A phenylalanine on a loop of bacterial 3-dehydroquinate dehydratase offered an aromatic surface for a binder to gather around. Nearby lay a strand available for backbone pairing and a helical face rich in hydrophobic side chains. A 76-residue minibinder was modelled against this site. All structures were computed, and every effect on binding was estimated from those models rather than measured.

Target sequence: MKRILVINGPNLNMLGVREVDIYGKRDLDWINQKMSELAATLGITLDFFQSNCEGEIITKIQEGMNYDGIIINPGGFSHTSVAILDAIRSIDKPVIEVHLTNIFAREDFRNTVITGRGAKGIITGLGYISYLSALYSFYLLFKEEE

Starting binder sequence: SLEEEIAEMLKRLLREEGINVLAVKPLEEGIEIIVAGNMSEEDIDEAIRLFDEDDFDELARLFREKGVSGFAIMKR

Predicted complex (target, then binder):
């Protein structure tokens, strides 16, 4: 059975508290539940992790070598963190980067996508469906490897 | 098939969220691209090439030019 690690970076613990007119009242637990429902249908096991601390995220990414892949929303670290990029590159497992909003429709400095350079794919601007789409993409990848 | 059922479910969920899905293009490895916006097949091929090259500035410019509000794109 395939195992996917889901990592959520800074400020994602505030979903459902701030910017409700953009993200709605759905919090991270709600998203994780929707992912778990789809994963059960796909025969995939999920583990979830969230941290605002870059070092904790890096360490968790390294644990990804015990998984078949990582879904990561690095938050703002997507645009700045060479350290997270290096962690992603240090594991021999595919990583898909996700964002709830379209990162290219925001400030121009967000076009610098550092962590995305190590990603197998990027999914952005689909709301919570960015996470579901990443999980489906892993399912397709695993089928092709069989 | 399950693949087709999940793909249709994702499209339905996107529509319920008000996200326009214009094109879905499978990659050779069976990875689908979900593109919201006004992109031709040539634009999608260019986006994949730009992503493969880590040219995110040009990718952002292309998506802004074509009115893309969201996307899923995978490296080959």
């Amino acid at each position: 059975m395939k195992r996917i690690l889901v990592i959520n970076g800074p400020n994602l613990n505030m979903l459902g508290v701030r910017e409700v007119d953009i993200y709605g009242k759905r919090d991270l637990d709600w998203i994780n539940q929707k992912m778990s429902e789809l994963a059960a249908t796909l025969g995939i096991t999920l583990d979830f992790f969230q941290s605002n601390c870059e070092g904790e995220i890096i360490t968790k990414i390294q644990e990804g070598m015990n998984y078949d892949g990582i879904i990561i929303n690095p938050g703002g670290f997507s645009h700045t963190s060479v350290a997270i990029l290096d962690a992603i590159r240090s594991i021999d497992k595919p990583v898909i980067e996700v964002h709830l909003t379209n990162i290219f429709a925001r400030e121009d400095f967000r076009n610098t996508v550092i962590t995305g350079r190590g990603a197998k794919g990027i999914i952005t601007g689909l709301g919570y469906i960015s996470y579901l789409s990443a999980l489906y993409s892993f399912y397709l990848l695993f089928k092709e490897e069989e | 098939s399950l693949e087709e059922e999940i793909a249709e479910m994702l499209k339905r969920l996107l529509r319920e969220e008000g996200i326009n899905v214009l094109a879905v293009k499978p990659l050779e490895e069976g990875i689908e691209i979900i593109v919201a916006g006004n992109m031709s097949e040539e634009d999608i091929d260019e986006a994949i090439r730009l992503f493969d090259e880590d040219d995110f500035d040009e990718l952002a410019r292309l998506f802004r030019e074509k009115g893309v509000s969201g996307f899923a794109i995978m490296k080959r």

In the starting model, the binder's third helix surrounded that phenylalanine, target F104. The binder's third strand paired with target I122 and T124, and its first helix lay along target I129, L132 and Y136. Each step made one or two mutations in the parent, meaning the best binder up to that point.

## Step 1: F51P

F51P was predicted to weaken binding. In the binder's second helix, F51 had rested against target G121 and I122, whereas proline made no lasting contact. Glycine leaves a flat patch that an aromatic ring can cover, and proline probably lacked the reach. It may also have strained the helix. A new salt bridge from binder D57 to target R117 did not rescue the design.

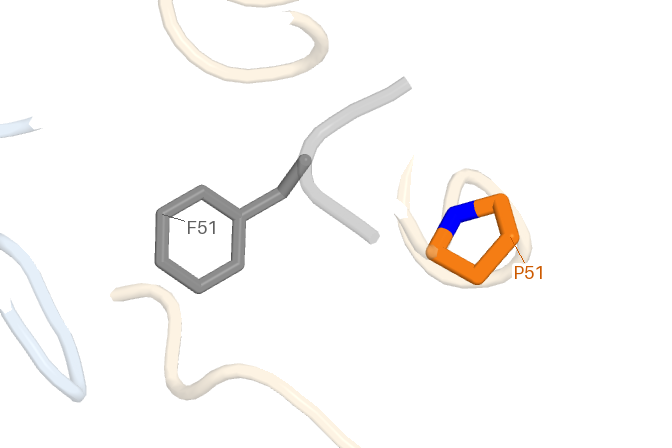
F51P, with the old binder laid onto the new pose, the old side chain gray and the new one orange; target residues, blue in the close-ups, are too distant to be drawn here. Throughout, dashed lines are the polar contacts of just the one model drawn; the text goes by what most predictions agree on, which may be fewer bonds.

## Step 2: F71Y+A72M

The pair F71Y+A72M was predicted to impair binding. On the binder's third strand, Y71 kept the phenylalanine's contacts with target F104 and T124, but its hydroxyl added no hydrogen bond. M72 reached beyond target I123 to S133, while binder M74 lost I123 and binder E29 lost its salt bridge to target K120. Larger side chains may have crowded the paired strands, though neither mutation could be blamed alone.

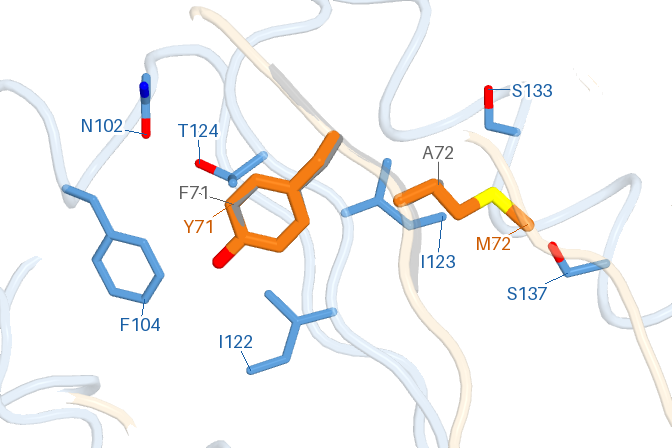
F71Y+A72M near target F104, I123, T124 and S133.

## Step 3: A72I

With A72I, predicted binding was essentially unchanged, and the parent was kept. Alanine had touched only target I123, and isoleucine added L126 and S133, as might be expected of a larger side chain well suited to strands. However, binder E29 again lost its salt bridge to target K120. The position seemed to have room for more bulk without rewarding it.

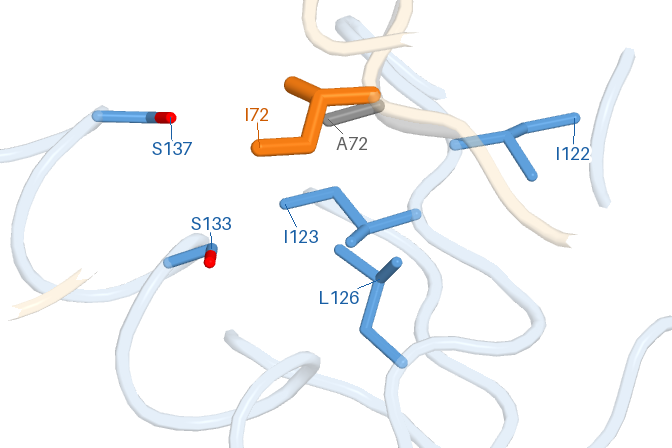
A72I beside target I123, L126 and S133.

## Step 4: I19F

I19F was predicted to improve binding, and it was carried forward. From a binder loop, isoleucine had touched target L126, and phenylalanine covered both L126 and G125. The broad ring probably fitted this leucine and glycine surface better than a branched chain did. Binder L2 also picked up a contact with target L42.

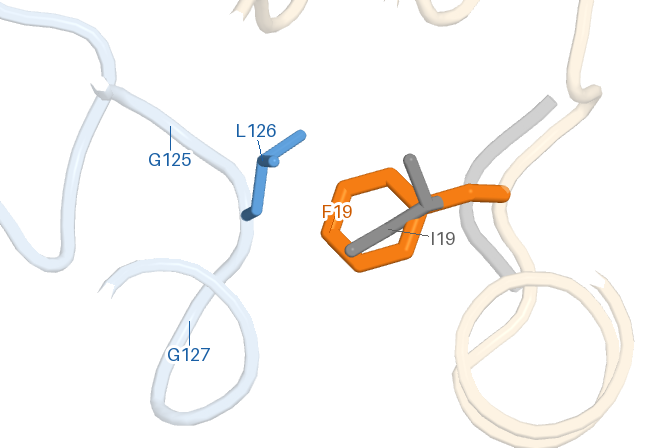
I19F beside target G125, L126 and G127.

## Step 5: L13Q+R64P

Together, L13Q+R64P were predicted to destabilize the complex. Q13, in the binder's first helix, still touched target I129, though with a more polar side chain. In the third helix, R64 had formed hydrogen bonds to target N111 and the backbone of F104 and R106, plus a salt bridge to D108. Proline merely grazed F104. Losing that network was the likelier cause, but the two mutations were not separated.

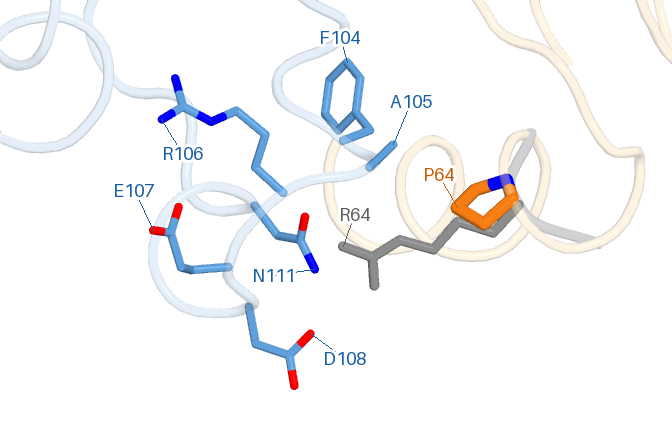
R64P near target F104, R106, D108 and N111.

## Step 6: F56L+K75F

F56L+K75F was predicted to weaken binding greatly. F56, in the binder's third helix, had lain across target V113, G116, R117 and I122, of which leucine retained only V113. Near the binder's C-terminus, F75 spread over target A119 through I122 and kept the pairing between its backbone and that of K120, but lost another hydrogen bond to that residue. The added packing there may have been a poor exchange for the surface left uncovered at position 56.

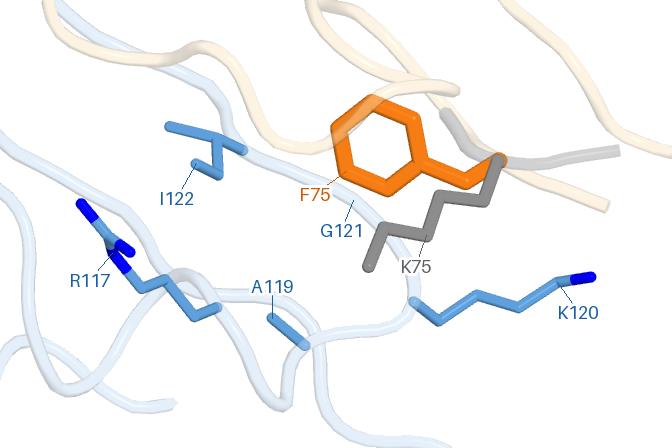
K75F alongside target A119, K120, G121 and I122.

## Step 7: I6N+K75M

A large predicted loss of binding followed I6N+K75M. In the binder's first helix, I6 had bridged target L38 and Y136. Asparagine touched only Y136, and binder L10 lost target L132. M75, like F75, kept the backbone pairing with target K120 but dropped the other hydrogen bond. A polar amide probably suited the greasy patch around position 6 poorly, although the lost lysine may also have mattered.

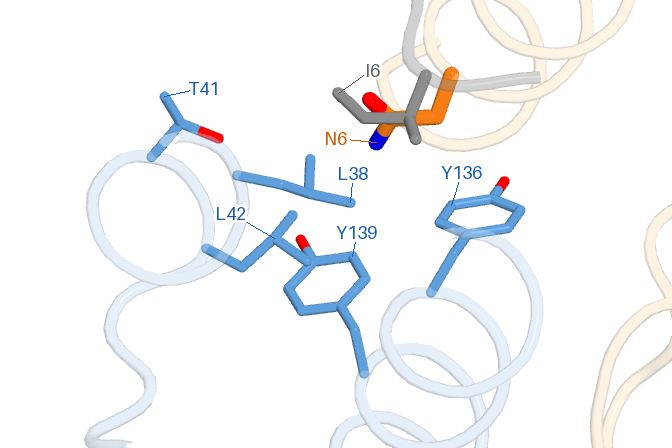
I6N near target L38, L42 and Y136.

## Step 8: L13Y

L13Y was predicted to strengthen binding and became part of the parent. Leucine had reached only target I129, while tyrosine met both I129 and L132. Its hydroxyl made no hydrogen bond to the target, so the benefit probably came from the ring covering more of the hydrophobic helix. Binder L2 also gained a contact with target Y139.

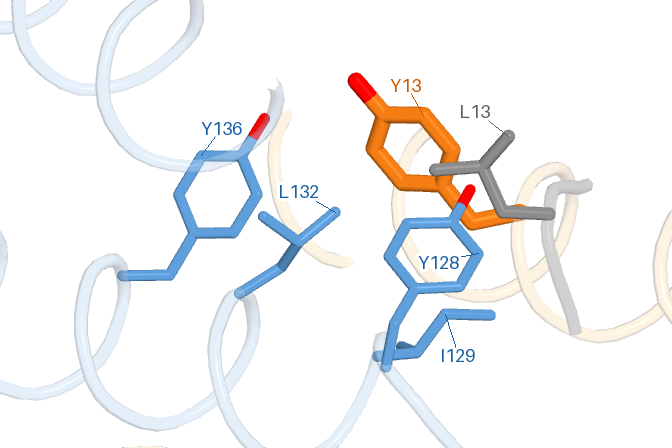
L13Y against target I129 and L132, with Y128 and Y136 nearby.

## Step 9: F19L+M74L

The combination F19L+M74L was predicted to impair binding severely. In this parent, binder F19 touched target L126, and leucine did the same. On the binder's third strand, M74 had nestled against target I96, G121 and I123. Leucine kept G121 and gained S137 but lost both isoleucines. Methionine's long, flexible chain may have reached where a branched one could not, though removing the ring favored in step 4 could have contributed too.

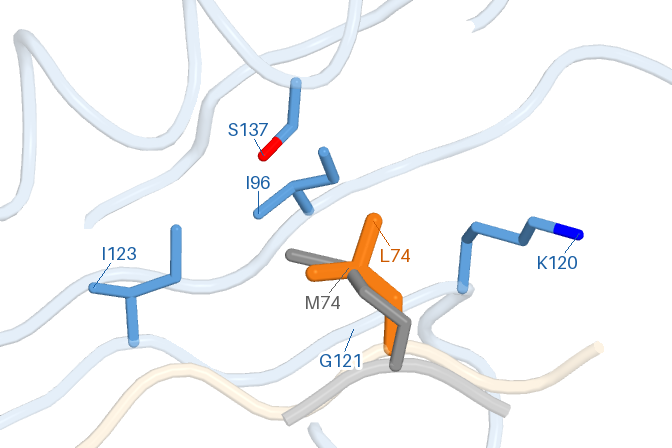
M74L among target I96, G121, I123 and S137.

## Step 10: F56Q

On its own, F56Q was predicted to destabilize the complex substantially. Glutamine touched target V113 and formed a hydrogen bond to its backbone, but gave up the ring's contacts with G116 and R117. Binder L59 and R64 also lost interactions with target F104. The new hydrogen bond apparently could not replace broad nonpolar packing, which also made F56L a plausible contributor in step 6.

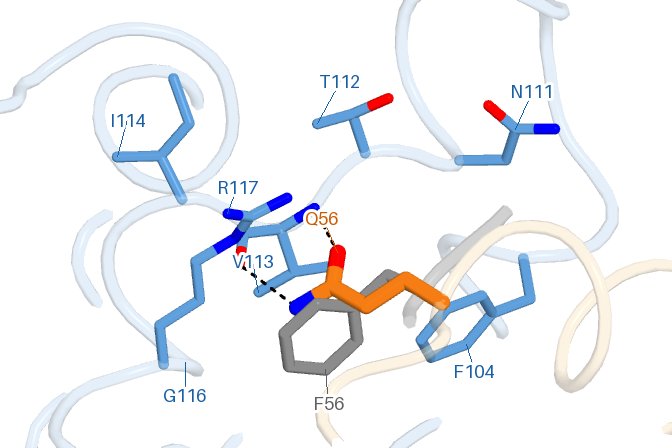
F56Q near target V113, G116 and R117.

## Step 11: R64Y+F71Y

Predicted binding fell sharply with R64Y+F71Y. Binder Y64 only brushed target A105 and E107, abandoning the arginine's hydrogen bonds and its salt bridge to D108. Y71 again reproduced the phenylalanine's contacts. Both replacements of R64 had now erased the same polar network, suggesting that this loop favored a long, positively charged hydrogen-bond donor. Still, F71Y had also been present in step 2, so it could not be cleared.

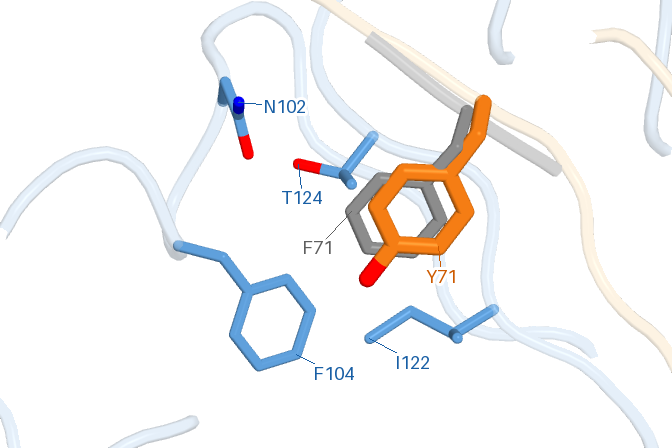
F71Y beside target N102, F104, I122 and T124.

## Step 12: A60L

A60L was predicted to impair binding. The small alanine in the binder's third helix had fitted against target F104 and N111, while leucine touched only F104. Binder F56 lost target G116, and binder L59 lost F104. The extra bulk probably wedged the helix away from a surface it already fitted closely.

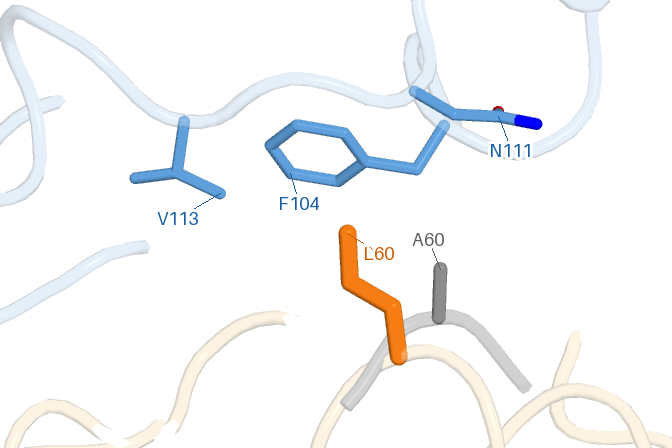
A60L near target F104, N111 and V113.

## Step 13: F19I+E28S

F19I+E28S was predicted to weaken binding considerably. Restoring isoleucine at binder position 19 preserved the contact with target L126. In another binder loop, S28 removed a negative charge close to target E144 but scarcely touched that residue. Any relief from repulsion was evidently outweighed. Step 4 pointed toward the lost ring as one cause, although the local contacts did not explain the size of the drop.

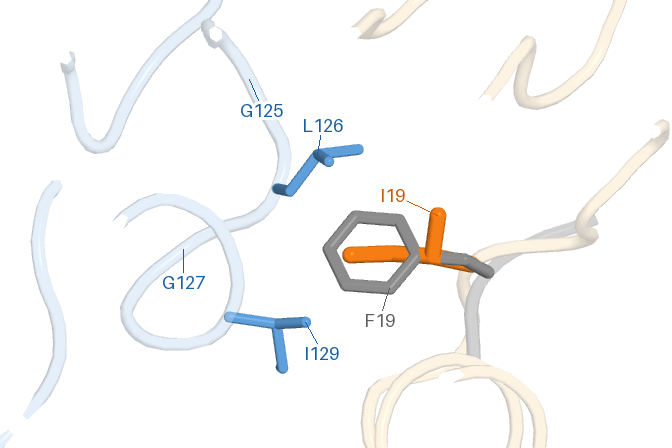
F19I beside target G125, L126, G127 and I129.

## Step 14: F56W

The larger ring of F56W was predicted to destabilize the complex. Tryptophan kept the phenylalanine's contacts with target V113, G116 and R117 and added F104 and I122, so the contacts alone did not explain the result. Considered with leucine and glutamine, it suggested a space that matched phenylalanine in both size and shape.

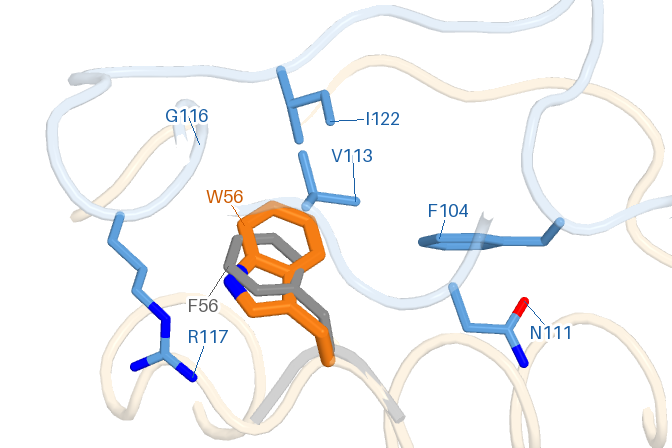
F56W among target F104, V113, G116, R117 and I122.

## Step 15: A7T+D54N

A7T+D54N was predicted to stabilize the complex, and both mutations were retained. In this parent, A7 on the binder's first helix had no lasting target contact, whereas threonine formed a hydrogen bond to target Y136. In a binder loop, N54 lay against target R117 as aspartate had, but without the charge. Binder P26 also gained target L140. The new hydrogen bond was a plausible source of the gain, though neither mutation was tried alone.

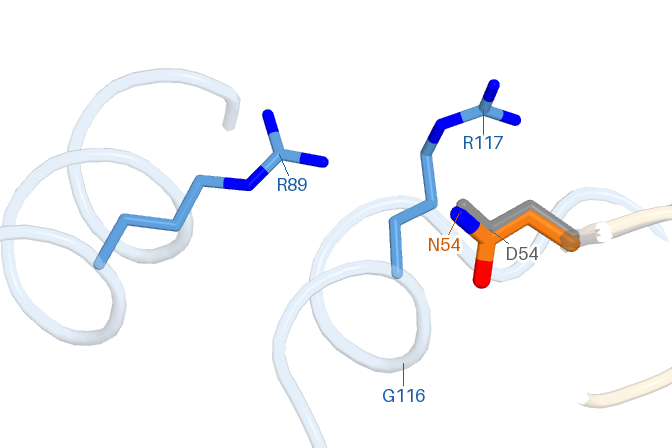
D54N near target R89, G116 and R117.

## Step 16: L27N

L27N left predicted binding about the same and was not adopted. On the binder's first strand, leucine and asparagine alike only skimmed target L140. A salt bridge from binder E29 to target K120 returned without evident benefit. Position 27 was probably too peripheral for this change in polarity to matter.

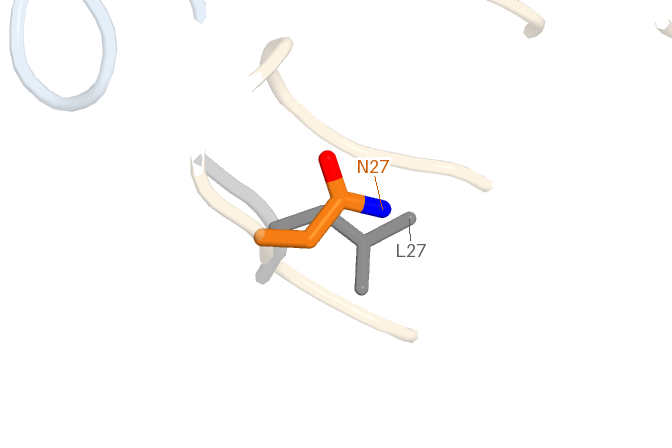
L27N, with no target residue close enough to be drawn.

## The final design

The best design came from step 15 and carried A7T+L13Y+I19F+D54N. It was predicted to bind far more strongly than the starting design, and its interface was modelled with confidence.

Final binder sequence: SLEEEITEMLKRYLREEGFNVLAVKPLEEGIEIIVAGNMSEEDIDEAIRLFDENDFDELARLFREKGVSGFAIMKR

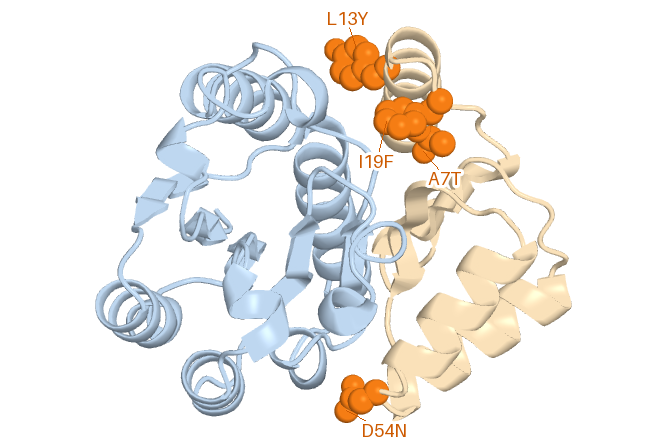
The final complex, with the target pale blue, the binder pale orange and the side chains that differ from the start as orange spheres.

## What the predictions favored

Along the target's hydrophobic helices and adjoining loop, the predictions favored aromatic rings at binder positions 13 and 19, covering target I129, L132 and L126. Nonpolar I6 and the hydrogen bond from binder T7 to target Y136 also appeared useful, though both were judged only in pairs of mutations.

Around target F104 and R117, the favored binder kept phenylalanine at 56, a small residue at 60 and, less certainly, arginine at 64. Along the target strand, it kept F51 over target G121 and I122, and backbone pairing through binder F71, I73 and K75, with flexible M74 reaching target I96 and I123. Binder positions 27 and 72 tolerated the single changes tried.

The models argued against prolines in the contacting helices, polar residues on hydrophobic patches and extra bulk where the fit was already close. Larger side chains were favored where they covered spare nonpolar surface, but additional contacts alone did not guarantee better predicted binding.